# Shaping a minibinder for an AtuA-like ferredoxin fold

The target is a bacterial AtuA-like ferredoxin-fold domain-containing protein.

Target sequence: MKIKLGSIASSRSGDKGKNTNVGVIFNSQEAYDWSKKYLSSLMVKEYFSDFVKGDVLRYELDNLLSLNFILEDSLGGGGSDSLLNDAQGKTYGQAILLMEIDFPNKLKEYINE

Starting binder sequence: QRARIERLVYLYQRYYLLVYYLKKGEGDKEEIEEEMKEILEELKEEFGFSEEELRRFVREAKRQIEEQLQ

The two are predicted to dock like this:
């Protein structure tokens, strides 16, 4: 079923230099386990393809139910001002929650937790 | 409790990003290593990480970032 990522997770984002870390924190173990198999760096790269100039790296924090993405060279044009960098970084965290995903119907009870 | 969870997520994310910069050879190495040390101390003191848990944390951060940079 087609849902927004924000229906099963929240986000936390931050930046250092020209790169952004976007963390996705899942609201259940079941959503996290499914997302580890299906939410790839490639999906995130394609979703942000107009803004992220470099690669997308993914790391997993199992104890925090979190998938994290380093968006390389993602603080373009507005990257010279710390306030602009903060705004761009927070925007990536908000925007990733709007990503449409094809979530399994058998896990529908974990939507909007 | 939410503030503690948010702090823990922040410390993890910060540490992994610092490992990324060390492996890329970017940024001020001494400042990065000092901040990494401070994060480990906070994980130990405020979040109760054992020495074994800290070693696993450091090893896993390096492993994952190195793998992604390959």
């Amino acid at each position: 079923m087609k849902i927004k990522l924000g229906s099963i997770a929240s986000s936390r984002s931050g930046d250092k230099g020209k790169n952004t870390n976007v963390g996705v924190i899942f609201n259940s173990q079941e959503a996290y386990d499914w997302s580890k198999k299906y939410l790839s760096s490639l999906m995130v790269k394609e979703y942000f393809s107009d803004f992220v100039k470099g690669d997308v790296l993914r790391y997993e924090l199992d104890n925090l139910l979190s998938l994290n993405f380093i968006l390389e060279d993602s603080l373009g044009g507005g990257g010279s001002d710390s306030l602009l960098n903060d705004a761009q970084g927070k925007t990536y965290g908000q925007a990733i929650l709007l990503m449409e995903i094809d979530f399994p119907n058998k896990l529908k009870e974990y939507i909007n937790e | 409790q939410r503030a503690r969870i948010e702090r823990l997520v922040y410390l993890y994310q910060r540490y992994y990003l610092l490992v990324y910069y060390l492996k890329k050879g970017e940024g001020d190495k001494e400042e990065i290593e000092e901040e990494m040390k401070e994060i480990l101390e906070e994980l130990k003191e405020e979040f109760g990480f054992s020495e074994e848990e800290l070693r696993r944390f450091v090893r896993e951060a390096k492993r994952q970032i190195e793998e992604q940079l390959q």

All structures and binding outcomes here are computed, not measured in the lab.

## Round 1: Y16→I

The binder is modified through Y16→I, and its predicted affinity falls sharply. Y16, on the binder's first helix, lies against target Y59 and L61, both on a strand. With isoleucine, the binder cannot be placed with confidence. A short, β-branched side chain probably covers this patch less well than a ring.

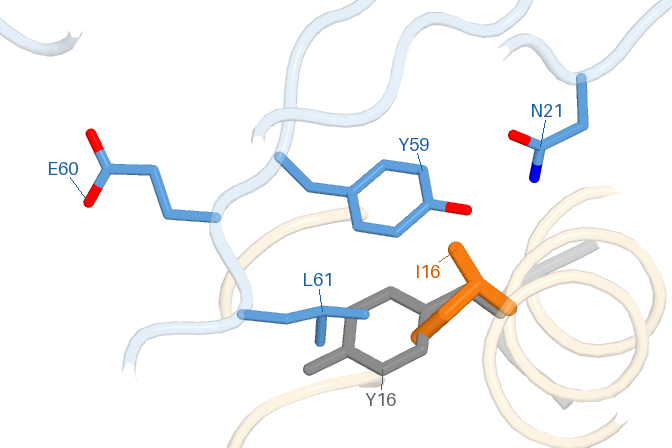
Y16→I, with the old side chain in gray, the new one in orange and target N21, Y59, E60 and L61 in blue. The close-ups each come from a single predicted structure, whose polar contacts are dashed; the text goes by what most predictions agree on, which may be fewer bonds.

## Round 2: Y20→F and K24→R

Predicted affinity for Y20→F with K24→R: a decline from the current lead, still the starting design. Phenylalanine keeps the tyrosine's contacts with target L57, I70 and E72 but loses its hydrogen bond to E72. Arginine preserves the lysine's salt bridge to that same glutamate. I suspect the missing hydroxyl, although neither change is tested alone.

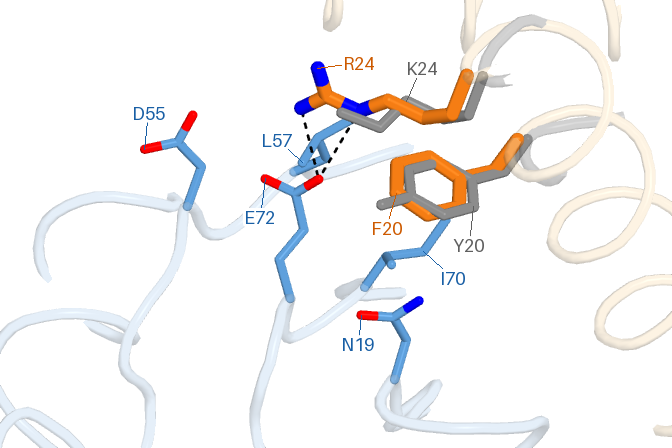
Y20→F and K24→R near target L57, I70 and E72.

## Round 3: I5→L, Q13→M and I32→L

The variant with I5→L, Q13→M and I32→L shows improved predicted binding and becomes the current lead. Binder Q13 hydrogen-bonds to the target's N68 and R12 backbone. Methionine instead settles against target R12, S13, N21 and G23, with a backbone hydrogen bond to N21. Binder L5 and L32 only graze target L64 and K16, respectively. Better packing at position 13 is a plausible cause, but the credit belongs to the set.

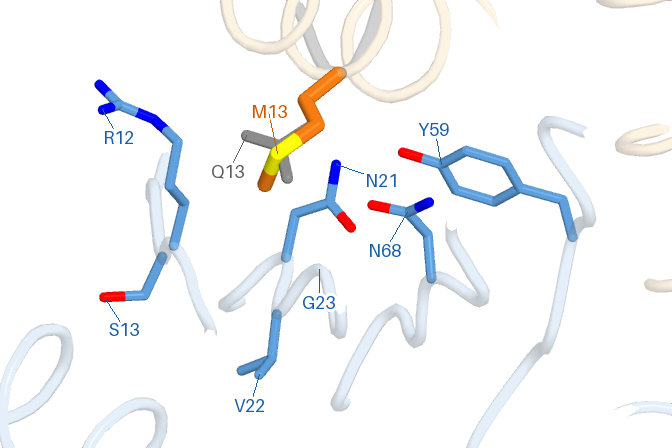
Q13→M among target R12, S13, N21, G23 and N68.

## Round 4: Y12→W

If you make Y12→W, predicted binding goes down. The tyrosine rests on target L61 and loop residues N63 and L64, hydrogen-bonding to N63, whereas tryptophan only brushes the leucines. Binder R2 gains hydrogen bonds elsewhere, but binder M13 loses its bond to target N21 and its contact with G23. The larger ring seems to fit poorly and unsettle its neighbor.

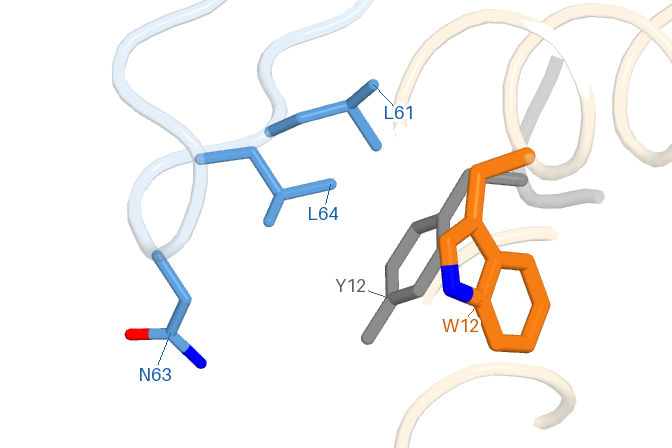
Y12→W beside target L61, N63 and L64.

## Round 5: L5→V, V9→Y and K24→T

With L5→V, V9→Y and K24→T, predicted binding suffers badly. Binder V9 touches target I25, while tyrosine also reaches R12, L61 and L64 and hydrogen-bonds to S66 and N68. Meanwhile, binder V5 makes no steady contact, and T24 gives up the salt bridge to target E72. That loss or crowding by the new ring could outweigh the added contacts.

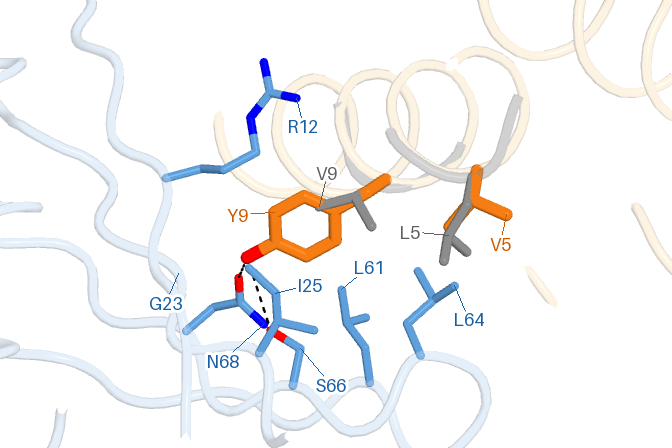
V9→Y and L5→V near target R12, I25, L64, S66 and N68.

## Round 6: L69→M

The change is L69→M, and modelled affinity falls. At the end of the binder's third helix, leucine sits against target L57, which methionine only skims. The branched side chain may simply fit this spot better than a flexible one.

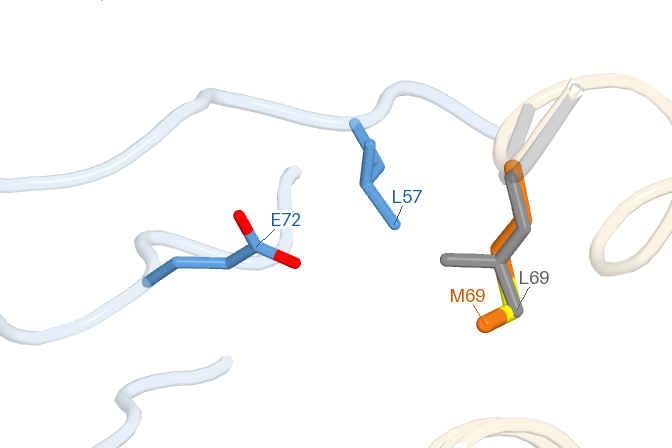
L69→M with target L57 and E72.

## Round 7: M13→L and Q68→R

Expected affinity for M13→L with Q68→R: a steep decline from the current lead. Leucine keeps most of the methionine's contacts but misses target G23. Arginine retains the hydrogen bond to the target's R58 backbone and adds a salt bridge to E60. Elsewhere, binder K24 loses its bridge to target E72, and binder L69 leaves target L57. The cost may therefore be spread across the interface.

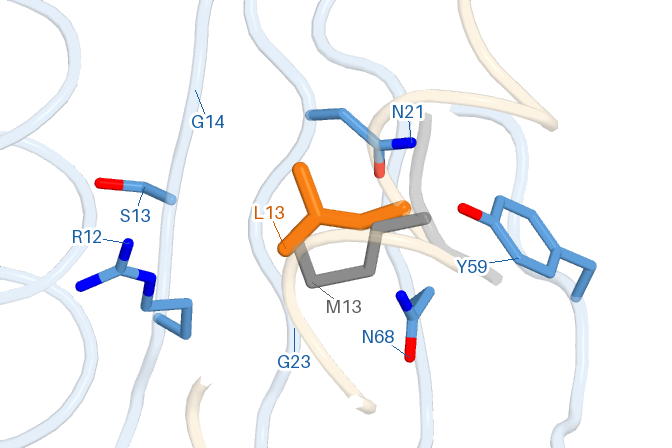
M13→L among target R12, S13, N21 and G23.

## Round 8: Y12→R

The Y12→R variant shows greatly reduced predicted binding. No reliable bound arrangement emerges, so we only know what is removed: a ring against target L61 and L64, with a hydrogen bond to N63. A flexible, charged side chain is presumably a poor partner for those leucines.

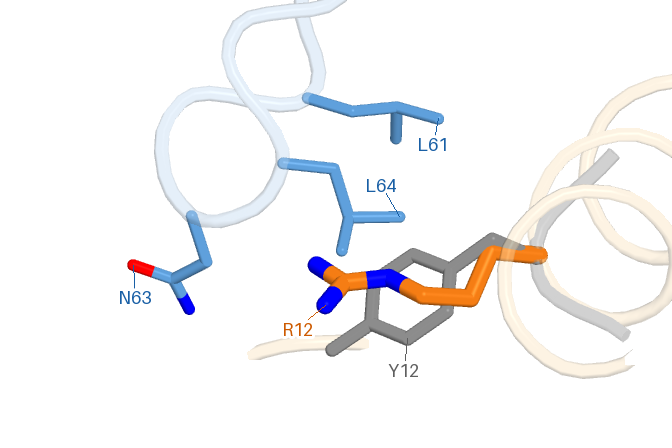
Y12→R beside target L61, N63 and L64.

## Round 9: E6→Q and K24→G

If you make E6→Q and K24→G, computed binding goes down. Binder E6 only grazes target R12, and glutamine finds a hydrogen bond to target S10. Glycine, however, removes the salt bridge to target E72 and generally destabilizes helices. Binder Q68 and L69 also lose their packing against target L57, so losses around E72 and L57 may dominate.

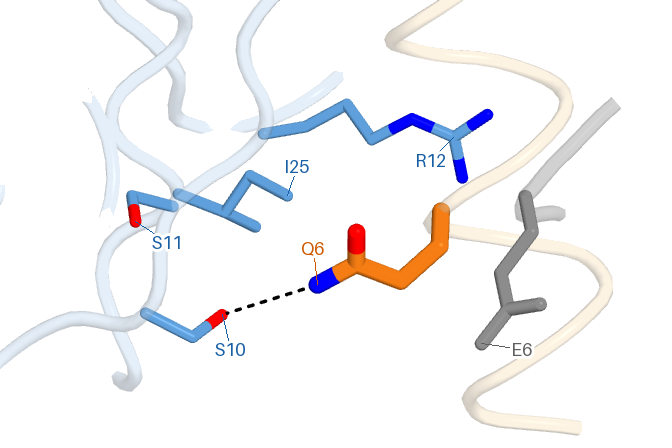
E6→Q near target S10, R12 and I25.

## Round 10: L17→M and Q68→N

With L17→M and Q68→N, predicted binding improves, and both changes enter the current lead. Binder L17 contacts target D15, K16 and N21. Methionine gives up D15 but adds N19, T20 and I70, suggesting that an unbranched chain follows these strands better. On the third helix, asparagine trades the glutamine's contacts with target L57 and R58 for Y59. The two contributions cannot be separated.

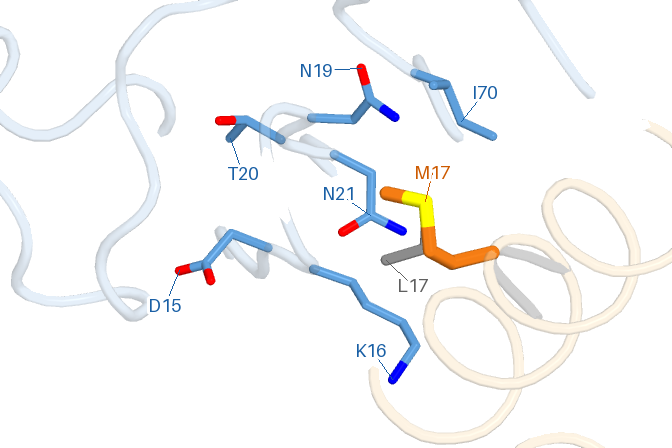
L17→M among target K16, N19, T20, N21 and I70.

## Round 11: V9→F, Y12→H and Q64→L

The binder takes on V9→F, Y12→H and Q64→L, and its predicted affinity drops steeply. Phenylalanine spreads beyond the valine's patch to reach target G23, among others, while binder M13 loses target V22 and G23. The two side chains may be competing for space. Histidine also lacks the hydrogen bond to target N63, and leucine cannot make the glutamine's bond to the target's E60 backbone.

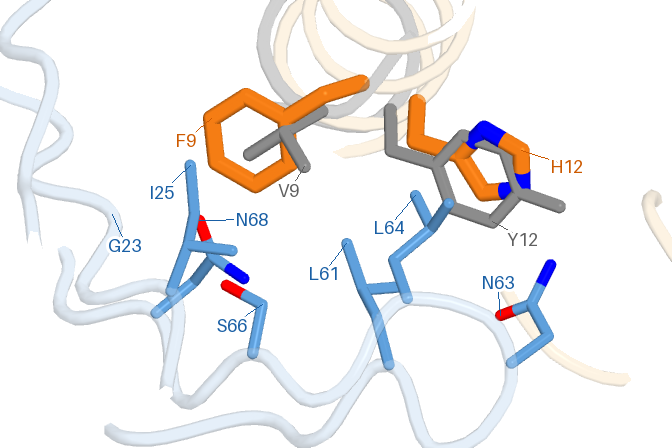
V9→F and Y12→H near target G23, I25, L61, N63 and L64.

## Round 12: E6→R, Y21→W and Q64→G

Computed affinity for E6→R, Y21→W and Q64→G: far below the current lead. The variant has no dependable placement, so its contacts cannot explain the result. In the current lead, Y21 hydrogen-bonds to the target's N19 and K16 backbone, and binder Q64 to the target's E60 backbone. These bonds are at risk, and the new arginine might repel target R12.

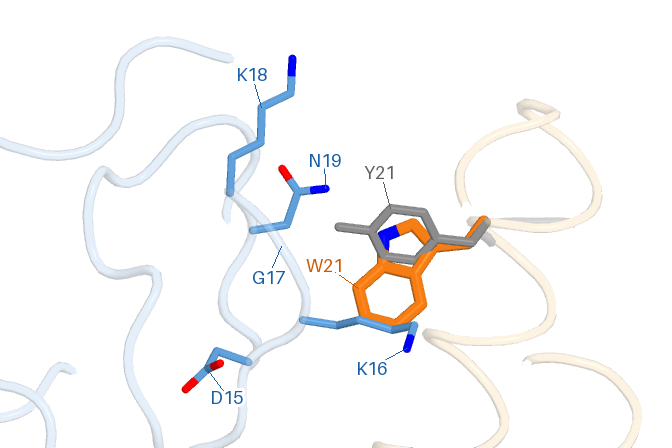
Y21→W, with the variant laid onto the current lead's pose, near target K16, G17 and N19.

## Round 13: E6→K, M13→R and E35→S

The variant with E6→K, M13→R and E35→S shows much weaker predicted binding. Again its position on the target is uncertain. Arginine would bring a charge into the methionine's snug site beside target R12, and lysine would add another nearby. Serine cannot keep binder E35's salt bridge to target K16. Unfavorable electrostatics is a reasonable guess.

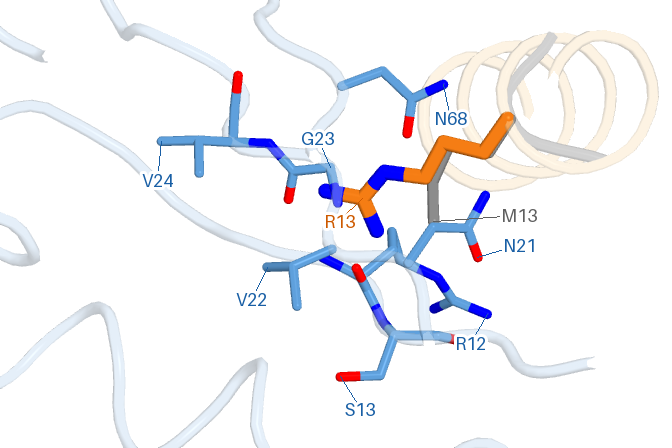
M13→R, with the variant superimposed on the current lead's pose, among target R12, N21, G23 and N68.

## Round 14: L8→W and V9→Y

If you make L8→W and V9→Y, expected binding goes down sharply. Tryptophan contacts target L64, as leucine does. Tyrosine again hydrogen-bonds to target S66 and N68, but binder M13 loses target R12 and G23. Binder K24 is unchanged this time, which strengthens the suspicion that a ring at position 9 is itself costly.

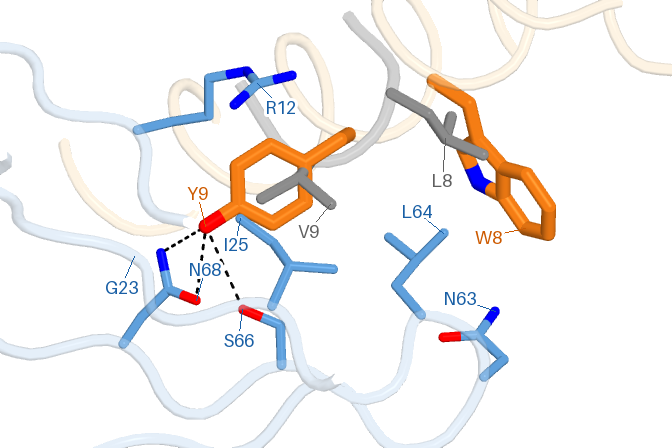
V9→Y and L8→W near target R12, I25, L64, S66 and N68.

## Round 15: Y16→I

When Y16→I is made in the current lead, predicted binding suffers heavily, as in round 1. Now there is a complex to inspect. Isoleucine keeps target Y59 but loses L61, and binder Y12, a helical turn away, loses its hydrogen bond to target N63. The ring at position 16 apparently spans the strand and may help seat its neighbor.

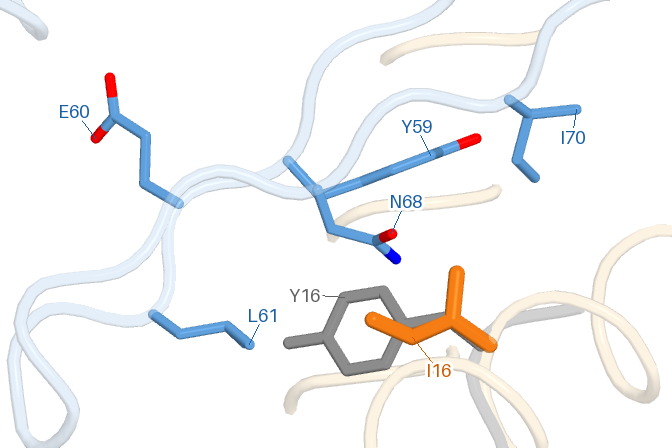
Y16→I beside target Y59, E60 and L61.

## Round 16: E6→Q, Y12→I and Y20→D

The binder is altered through E6→Q, Y12→I and Y20→D, and its modelled affinity plunges. No trustworthy complex is available to read. Both tyrosines normally supply packing and hydrogen bonding, and aspartate would put a negative charge beside target E72. These seem likelier causes than the mild change at position 6.

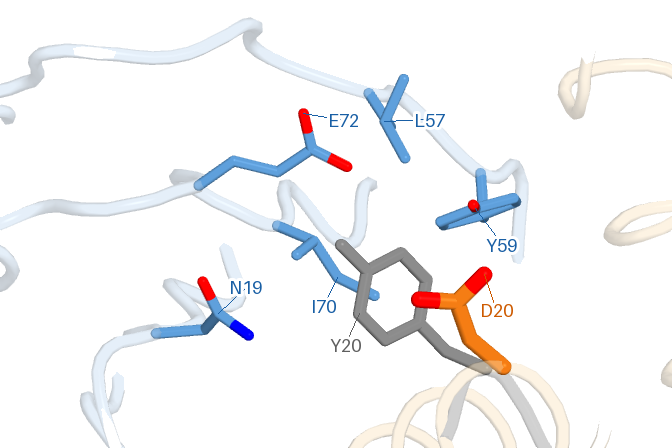
Y20→D, with the variant overlaid on the current lead's pose, near target L57, I70 and E72.

## Round 17: I65→T

Predicted affinity for I65→T: an improvement over the current lead, so the change is kept. Isoleucine presses against target Y59, which threonine only brushes. Binder N68 then shifts from target Y59 to L57 and hydrogen-bonds to the R58 backbone. The benefit looks indirect, with a smaller side chain perhaps letting the third helix settle along this strand.

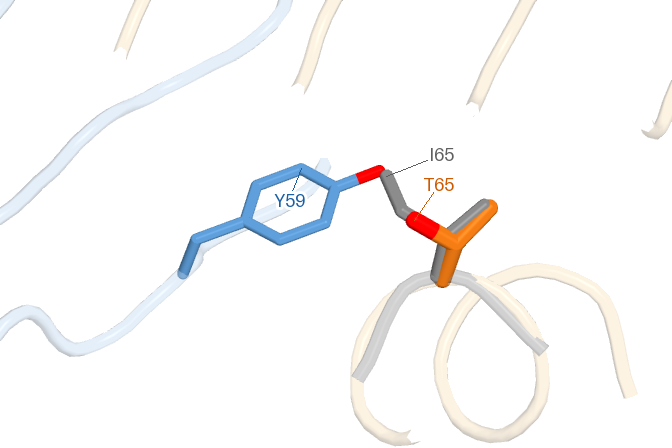
I65→T beside target Y59.

## Round 18: M13→F and Y16→L

The variant with M13→F and Y16→L shows reduced predicted binding. Phenylalanine keeps target G23 and N68 but exchanges R12, S13, N21 and V22 for I25, L61 and S66, and the backbone hydrogen bond disappears. Leucine still reaches target Y59 and L61, and adds N68. The rearrangement at position 13 may be the larger cost, although losing the ring at 16 could contribute.

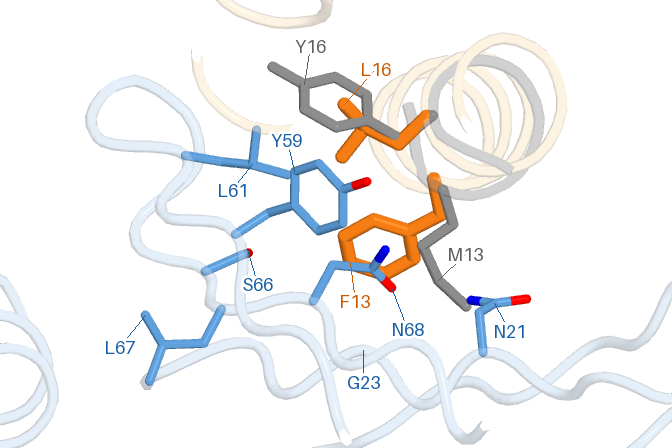
M13→F and Y16→L among target N21, G23, Y59, L61 and N68.

## The final design

The best design comes from round 17 and carries I5→L, Q13→M, L17→M, I32→L, I65→T and Q68→N. It is predicted to bind far better than the starting design, with a confidently modelled interface.

Final sequence: QRARLERLVYLYMRYYMLVYYLKKGEGDKEELEEEMKEILEELKEEFGFSEEELRRFVREAKRQTEENLQ

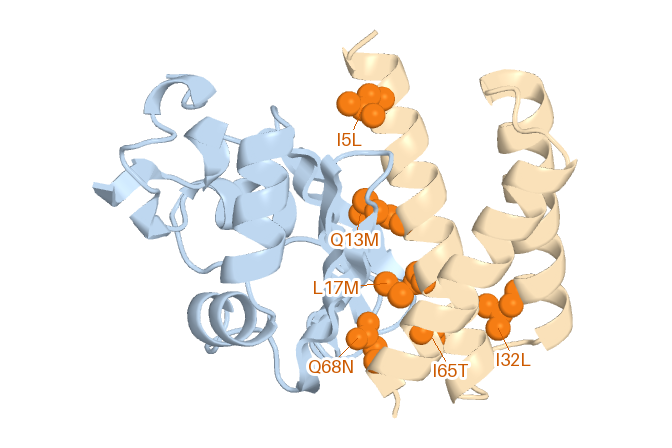
The final complex, with the target in pale blue, the binder in pale orange and side chains that differ from the start as orange spheres.

## What this target wants from a binder

The predictions favor a first helix that lays tyrosines across the target's strands and adjoining loops. Binder Y12 covers target L61 and L64 while bonding to N63, and binder Y16 spans target Y59 and L61. Single changes support both. Evidence from combined changes also favors keeping binder Y20 and K24 as polar partners for target E72, and binder Y21 against target K16 and N19.

Between these rings, the predictions favor flexible, unbranched methionines at 13 and 17, around target N21, though each arrives alongside other changes. On the third helix, they favor the amides of Q64 and N68 bonding to the target's backbone at E60 and R58, with threonine at binder position 65 and leucine over methionine at 69.

They argue against replacing the interface tyrosines and, less directly, against rings at position 9, positive charge near target R12 and losing the salt bridge to target E72. Added contacts alone are a poor guide, so the favored course is to keep position 9 small and leave the packing of binder M13 undisturbed.